# Design review: a nanobody against UPF0235 protein DRN01_01030

The target is UPF0235 protein DRN01_01030 from Thermoplasmata, and the binder is a nanobody. Residues are numbered sequentially along each chain as shown.

Target sequence: MTNVDDSIGESMEGVTLKIHVSTNSKKNLFPAGYDEWRKSIEIHVTQPPQDNKANKEIIQIISNFFNTKTENVKIISGKSSREKRIMVLSMSKKEVIDKLRGAFDELQ

Starting design, the first parent: QVQLQESGGGLVQAGGSLRLSCVASGRGLSVIGSVWFRQAPGKERKFVAAIDDGDSDLAESVKGRFTISRDNAKNTVHLQMNSLKPEDTAVYYCHSLGRDDQEFYWGKGTQVTVSS

Backbone model:
């Protein structure tokens, strides 16, 4: 059982996600797994880390996954790090957890 | 135990400037990122600017006019707002994320009113 709740924080504006990023991957994938030690949701991106390319791709991937606008997805910490905190506006923790658990079920 | 307070709002004419402050207080505070949102009457809150240890981000509508900065010694984040427009009228809210507890903290907001 994936304990994804530990990677998700609540705020008045939405939720935050703890993300671990793998750049230069063969394909984009979110969620790509869950790291129990880091308590982080894994994301794979094809773009390299340079020139903010990976960060832009991360925002697009996550906004598409949650079916929301890119302006509702913001990196709030770790822009230069593989460990990031992402805010997703106007979503509840329950909605976010339900979508992630569904996606984790599909990874098998 | 972290408290956030926004200040610096007020009434200003179009073309003018304001400097908002977001002061975080709390023992042993280590804030890893801060975000400004704004909410016009009857509208949803919208992202304005964010800053972390190494970088900043601004909403497209405020790029070139607003600047965000951080004074870690005072646990303060500033939002410098230049070339203000009536469409910038809103309550401005500051949110900060604590490093150790992973909790968000927020203030009650500060009103900015830009008259034509």
């Amino acid at each position: 059982m994936t304990n994804v709740d530990d990677s998700i924080g609540e705020s008045m504006e939405g939720v935050t996600l703890k993300i671990h990023v793998s750049t230069n991957s063969k394909k984009n994938l979110f969620p790509a797994g869950y790291d129990e030690w880091r308590k982080s949701i894994e994301i794979h991106v094809t773009q390299p880390p340079q020139d903010n390319k990976a960060n832009k791709e991360i925002i697009q991937i996550i906004s598409n996954f949650f079916n929301t606008k890119t302006e509702n997805v913001k990196i709030i910490s770790g822009k230069s790090s593989r460990e990031k905190r992402i805010m997703v506006l106007s979503m509840s923790k329950k909605e976010v957890i339900d979508k992630l658990r569904g996606a984790f079920d599909e990874l098998q | 135990q972290v408290q956030l307070q926004e200040s610096g709002g007020g009434l200003v004419q179009a073309g003018g400037s304001l400097r908002l402050s977001c002061v975080a207080s709390g023992r042993g505070l280590s804030v890893i990122g801060s975000v400004w949102f704004r909410q016009a009457p009857g509208k949803e809150r919208k992202f304005v600017a964010a800053i972390d240890d190494g970088d900043s981000d601004l909403a497209e509508s405020v790029k070139g006019r607003f600047t965000i900065s951080r004074d870690n010694a005072k646990n303060t984040v500033h939002l410098q707002m230049n070339s203000l427009k009536p469409e910038d009228t809103a309550v401005y809210y500051c949110h900060s994320l604590g490093r150790d507890d992973q909790e968000f903290y927020w203030g009650k907001g500060t009103q900015v009113t830009v008259s034509s």

The structures and binding effects reported here are plausible, but all were computed and none was measured.

## Across the three loops

The first mutant combined G33V in CDR1, I51L in CDR2 and F104D in CDR3. If it were tested, it should come out behind the parent. Neither design had a modelled pose firm enough to assign contacts, so the interface cannot explain the result. F104D did replace a large aromatic ring with a small, charged acid, which may have cost apolar surface, but the three mutations were never separated. The starting design stayed the parent.

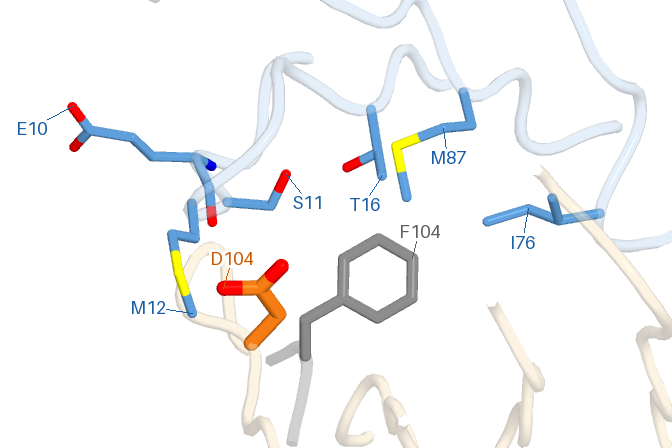
Close-up of F104D near target residues E10, S11, M12, T16, I76 and M87, with the old side chain gray, the new one orange and the target blue. Here and below, any dashes link polar atoms that lie close in one sampled model; the discussion ignores those that don't recur across predictions.

Next came G33F/S56P/Q102E, again one mutation in each loop. Predicted affinity for this mutant stayed about the same. The changes were not small ones: a bulky aromatic in place of glycine, a rigid proline for serine, and a negative charge for a neutral amide. With no dependable pose before or after, it is unclear whether the three were harmless or cancelled out. None was carried forward.

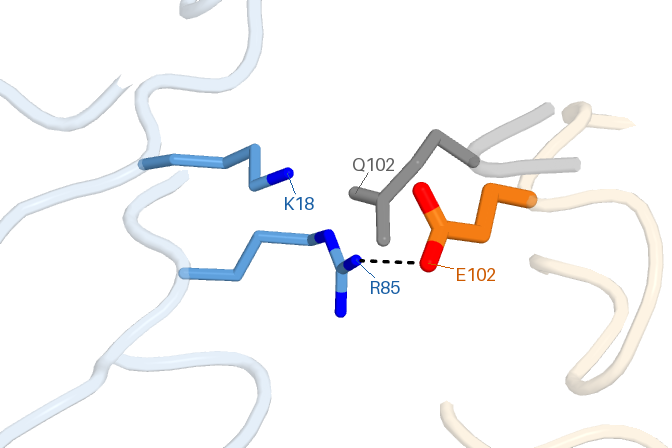
Close-up of Q102E, with target residues K18 and R85 drawn.

I32K, D52E and H95N were then made together in CDR1, CDR2 and CDR3. The predicted consequence for complex formation with the target was a loss. I32K put a positive charge where an apolar side chain had been, D52E kept the acid but lengthened it, and H95N removed an aromatic ring. The burden of a buried charge at position 32 is one possible cause, but the model offered no reliable contacts to test that against. The parent was unchanged.

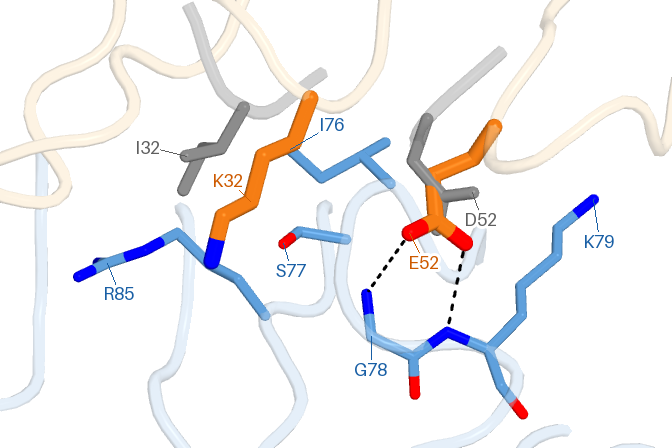
Close-up of D52E and I32K, with target residues I76, S77, G78, K79 and R85 drawn.

The V35G/I51Y/D55N mutant touched CDR1 once and CDR2 twice. If tested, it would be expected to come out behind the parent. V35G removed a whole side chain, I51Y introduced a larger aromatic with a hydroxyl, and D55N kept the shape of the acid while removing its charge. Any of these could matter. Since the binder's placement was uncertain in both designs, none can be singled out, and the starting design remained the parent.

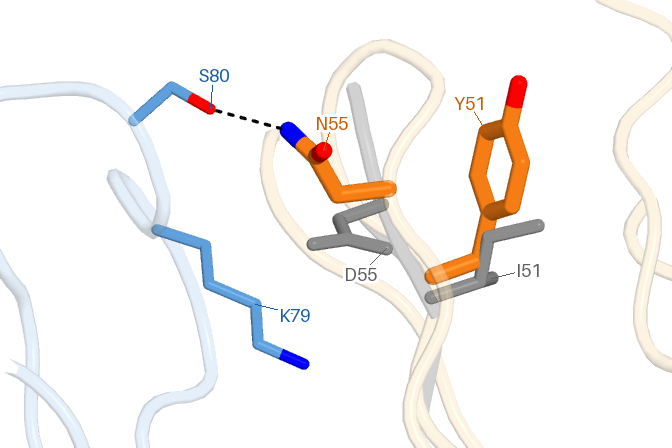
Close-up of D55N and I51Y, with target residues K79 and S80 drawn.

## CDR3 and its neighbours

S56P returned, this time with L97G and F104Y in CDR3. Predicted affinity for the S56P/L97G/F104Y mutant went down. F104Y was the mildest change, adding only a hydroxyl to the ring. L97G was more drastic, taking away an apolar side chain and probably loosening the loop as well. That is an inference from the chemistry alone, because contacts could not be assigned with confidence in either design. The parent did not change.

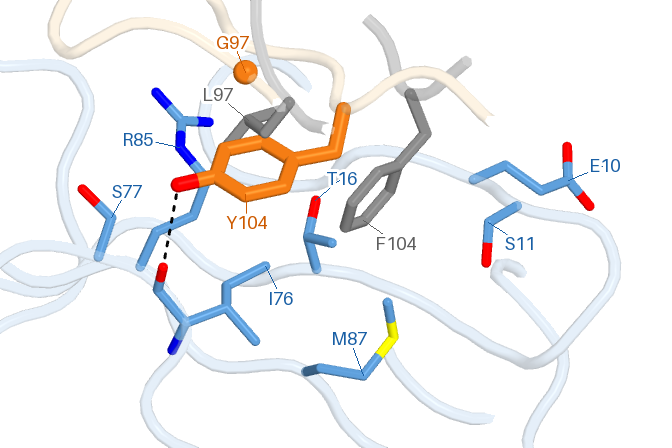
Close-up of F104Y and L97G, with target residues E10, S11, T16, I76, S77, R85 and M87 drawn.

The following mutant carried D57S in CDR2 and F104L in CDR3. For complex formation with the target, the modelled consequence was a loss. D57S exchanged an acid for a small polar residue, while F104L kept the side chain apolar but not aromatic. The loss of the ring may have mattered, but D57S changed alongside it and there was still no trustworthy interface to consult. Neither mutation was kept.

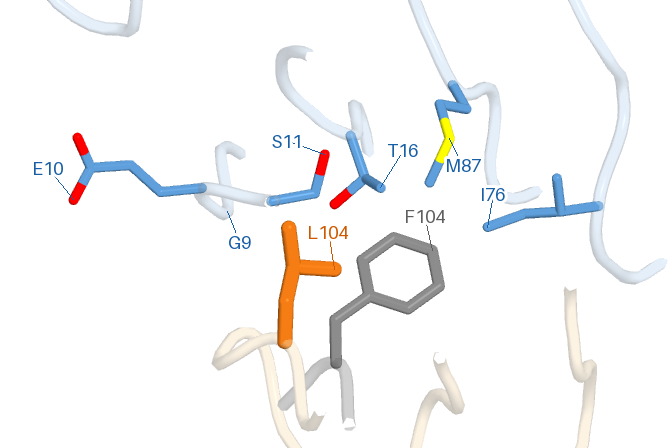
Close-up of F104L, with target residues G9, E10, S11, T16, I76 and M87 drawn.

D52H/Q102Y/F104N changed one position in CDR2 and two in CDR3. If this mutant is tested, it should come out behind the parent. D52H removed a negative charge, Q102Y added a large aromatic, and F104N put a small polar amide in place of phenylalanine. The last two moved aromatic bulk from one CDR3 position to another, which may not be an equal trade. The uncertain pose leaves that open, and the parent stood.

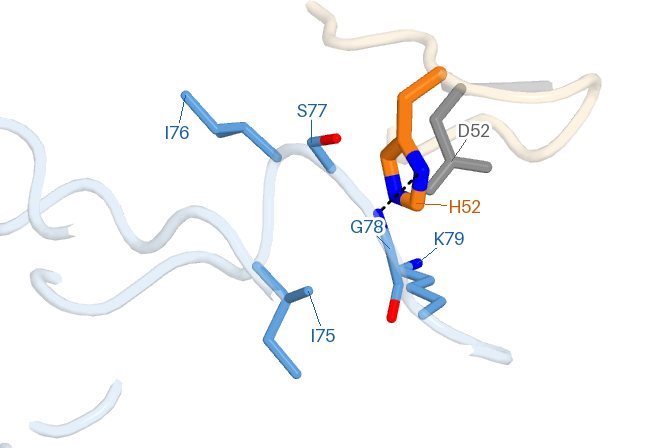
Close-up of D52H, with target residues I75, I76, S77, G78 and K79 drawn.

G33N and V35K were paired in CDR1. Predicted affinity for the G33N/V35K mutant went down. Both mutations made the loop more polar, and V35K also replaced a compact apolar side chain with a long, charged one. Lysine is costly to bury, so it would fit poorly if position 35 faces apolar surface. The models did not place the binder firmly enough to show whether it does. The starting design was kept.

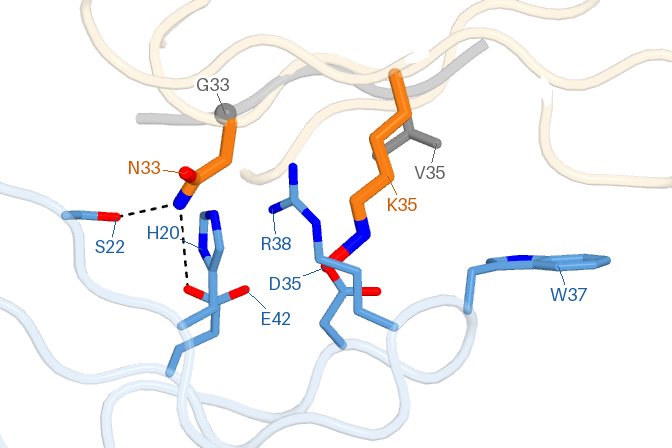
Close-up of V35K and G33N, the old binder laid onto the new pose, with target residues H20, S22, D35, W37, R38 and E42 drawn.

## Positions 33, 56 and 57, and the loops around them

The next mutant joined G33I in CDR1 to S56T and D57L in CDR2. The predicted consequence for complex formation with the target was a gain, and it became the parent. It also had a pose that could be read. I33 rested against target I76 and R85, L57 lay against K74 and K79, and the backbone of T56 hydrogen-bonded to K79. The two larger apolar side chains probably added contact surface, including against the carbon chains of the lysines. The three mutations came together, so the gain cannot be divided among them.

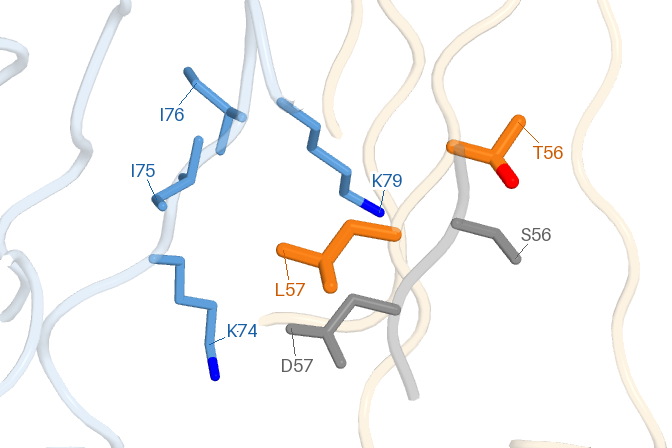
Close-up of D57L and S56T, with target residues K74, I75, I76 and K79 drawn.

V35Y, A50R and F104Y were then introduced into the new parent. If tested, this mutant should come out far behind it. In the parent, V35 made marginal contact with target M87, A50 sat against I76, and F104 packed against S11 and T16 while its backbone bonded to that of E10. The mutant had no dependable pose. A50R probably strained the interface, since a long, charged side chain replaced a tiny one beside an isoleucine. The blame is still shared, and all three mutations were dropped.

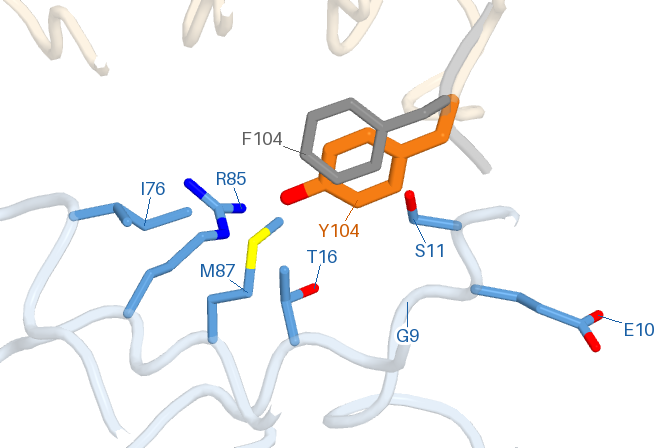
Close-up of F104Y, the mutant laid onto the earlier design's pose, with target residues G9, E10, S11, T16, I76, R85 and M87 drawn.

I32E/T56N/L97V changed one position in each loop. Predicted affinity for this mutant went down sharply. Beforehand, I32 lightly touched target R85, L97 packed against the same arginine, and the backbone of T56 bonded to K79. Afterwards no contact could be assigned with confidence. An acid near R85 might have been expected to help, so simple charge pairing does not account for the result. The shorter valine at 97 may have covered less of the arginine. The parent was retained.

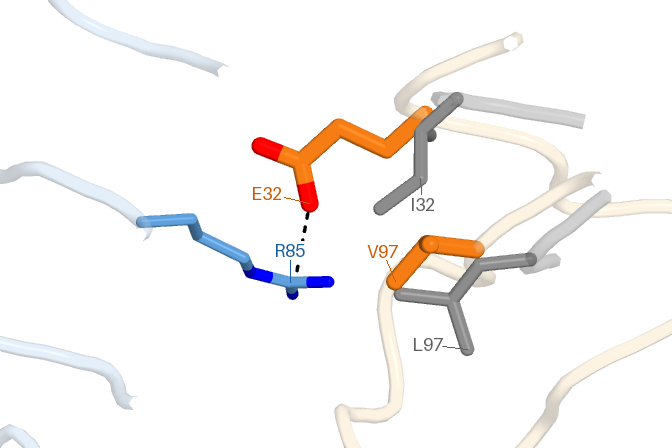
Close-up of I32E and L97V, with target residue R85 drawn.

I33L, L57T and Q102E came next. The modelled consequence for complex formation with the target was a loss. L33 kept its contact with target I76 but lost R85. T57 only grazed I75, I76 and K79, where L57 had packed against K74 and K79. Q102's loose contacts, spread from D5 to E10, shrank to a touch on D6. H95 gained M12, and E103 no longer sat near the like-charged E10, but these changes did not make up the difference. The smaller, more polar threonine probably covered the lysines less well. The parent stayed.

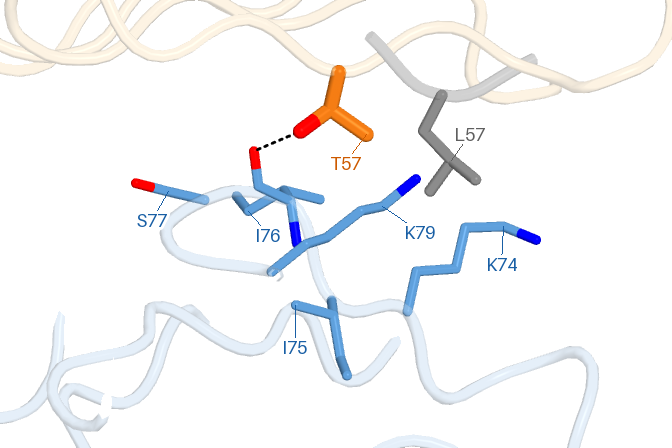
Close-up of L57T, with target residues K74, I75, I76, S77 and K79 drawn.

The D55G/L97Q/F104V mutant followed. If tested, it would be expected to come out far behind the parent. D55 had only brushed target G78 and K79, but L97 packed against R85, and F104 held S11 and T16 as well as its backbone bond to E10. The mutant lost its readable pose. Valine offers much less surface than phenylalanine, a likely weakness at 104, though D55G and L97Q may have contributed. Nothing was carried forward.

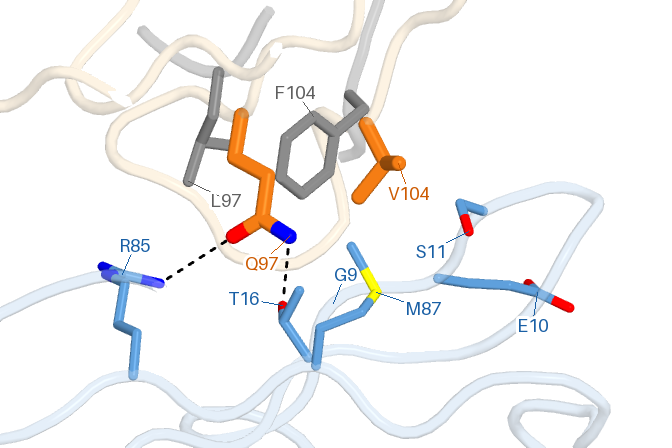
Close-up of F104V and L97Q, with target residues G9, E10, S11, T16, R85 and M87 drawn.

V31N, T56P and Q102E were combined next. Predicted affinity for the mutant stayed about the same. Position 31 touched nothing before or after, and the backbone bond from position 56 to target K79 survived the proline. E102 lost the glancing contacts of Q102, perhaps because its negative charge suited nearby D5 and D6 poorly. The pose shifted: I33 reached S77, and the backbones of G98 and R99 bonded to R85, while F104 lost T16 and E103 moved away from E10. The parent was not replaced.

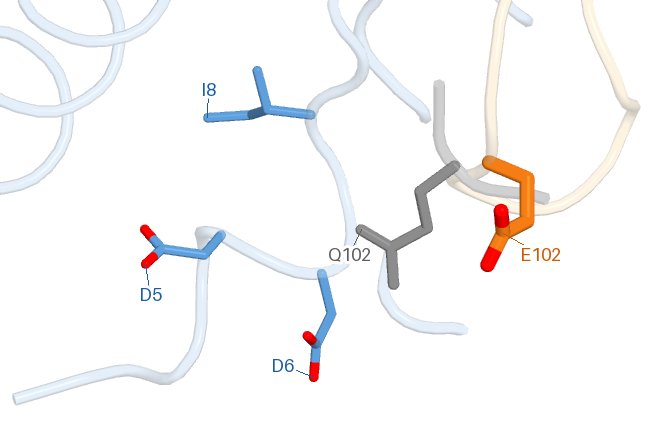
Close-up of Q102E, with target residues D5, D6 and I8 drawn.

## CDR1 flanks, position 99 and the CDR2 acids

L29V and S34T in CDR1 were joined by R99K in CDR3. The predicted consequence for complex formation with the target was a gain, and this mutant became the parent. None of the three side chains had a steady contact with the target before or after. The one listed change was that F104 now also packed against E10. That is thin evidence for the improvement, and the contacts do not otherwise explain it. All three mutations were conservative, and any effect was probably indirect.

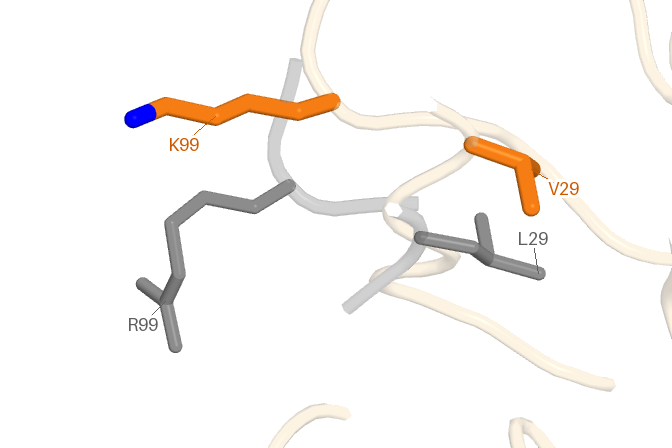
Close-up of L29V and R99K, with no target residue near enough to be drawn.

V35A/D52E/L57E was built on that parent. If this mutant is tested, it should come out far behind the parent. There, V35 packed against target M87, L57 against K74, and D52 bonded to S77 and formed a salt bridge with R85. None of this could be confirmed in the mutant. An acid at 57 might have been expected to attract K74, yet the design still lost. Giving up leucine's apolar surface is one plausible reason, but V35A and D52E changed too. The parent held.

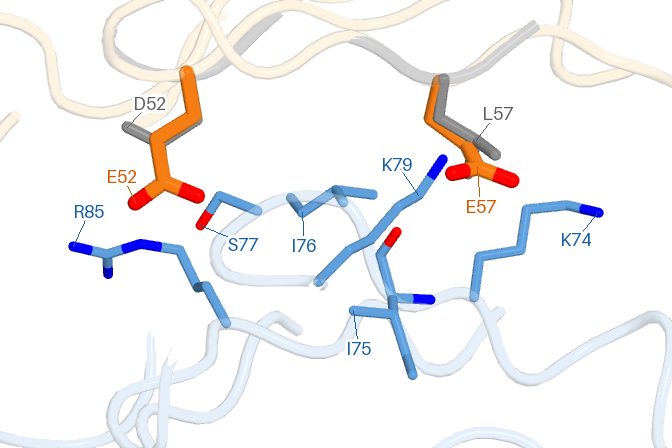
Close-up of D52E and L57E, the mutant laid onto the earlier design's pose, with target residues K74, I75, I76, S77, K79 and R85 drawn.

## Positions 54, 95 and 102

G54K in CDR2 and H95K in CDR3 were made together. Predicted affinity for the G54K/H95K mutant went up sharply, and it became the parent. H95 had only skimmed target S11 and E13, whereas K95 packed against E13 and formed a salt bridge with it. K54 did little more than graze S80. Elsewhere, D52 exchanged its salt bridge with R85 for a side-chain bond to the backbone of G78, V35 moved from M87 to I76, I33 gained S77 and D55 lost it. The new opposite-charge pair at E13 is the likeliest contributor, though G54K was not tested apart from it.

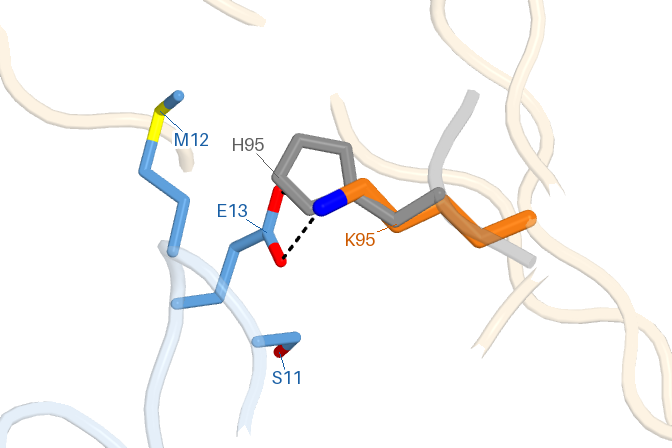
Close-up of H95K, with target residues S11, M12 and E13 drawn.

K95H and Q102E were then applied to this parent. The modelled consequence for complex formation with the target was a large loss. H95 only skimmed M12 and E13, without the salt bridge. Q102's side chain had bonded to the backbone of D5 and I8 and packed against D6, while E102 barely met G9. I33 also lost I76, and the backbone of D101 lost R85. New packing by L97 on R85 and W106 on M12 did not compensate. Histidine, usually mostly neutral, is a weaker partner for E13 than lysine. Q102E may have cost as much, and the parent was kept.

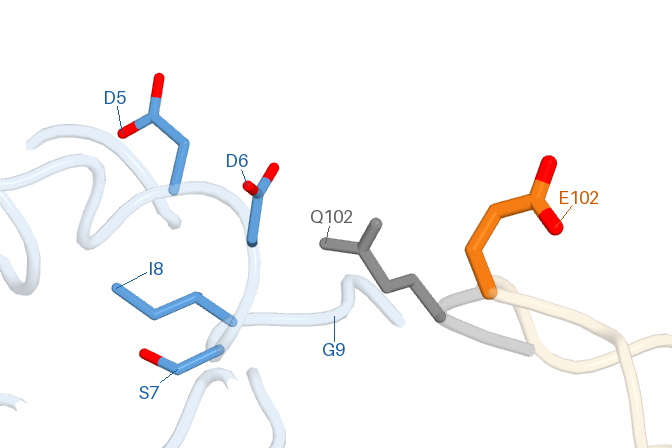
Close-up of Q102E, with target residues D5, D6, S7, I8 and G9 drawn.

The best design overall was therefore the G54K/H95K mutant, which also carries G33I/S56T/D57L and L29V/S34T/R99K. It was predicted to be far better than the starting design, with a confident interface.

Final design: QVQLQESGGGLVQAGGSLRLSCVASGRGVSVIITVWFRQAPGKERKFVAAIDDKDTLLAESVKGRFTISRDNAKNTVHLQMNSLKPEDTAVYYCKSLGKDDQEFYWGKGTQVTVSS

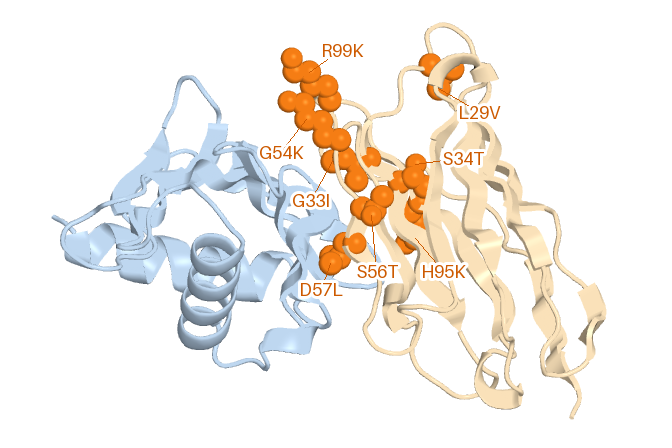
The whole final complex, with the target pale blue, the binder pale orange and the side chains that differ from the start shown as orange spheres.

## What this target wants from a binder

The predictions favor a positive charge opposite target E13. K95 fills that role in the final model and R45 in the framework forms a second salt bridge, though R45 was never varied.

Around I76 they favor compact apolar side chains: I33, V35 and A50. At 33, valine, asparagine and leucine all appeared in losing mutants, while phenylalanine appeared in a level one. Glycine, lysine, tyrosine and alanine all lost at 35, as did arginine at 50. Leucine at 57 suits K74; serine, threonine and glutamate there all lost.

Polar contacts matter beside these. D52 is best left as aspartate, since glutamate and histidine both lost, and D55, which meets K79 and S80, fared worse as asparagine or glycine. Position 56 works through its backbone, which may be why proline was sometimes tolerated.

In CDR3, F104 is the side chain to protect: aspartate, tyrosine, leucine, asparagine and valine all lost there. Q102 is best kept neutral near D5 and D6. Glutamate was level twice but lost twice, most heavily once Q102 had firm bonds to lose. L97 also fared badly whenever it was changed, although it makes no listed contact in the final model.

Most of these mutations were tested in company, so each preference is a lead rather than a proven rule. The most useful next comparisons would be H95K without G54K, and single changes at 57, 102 and 104.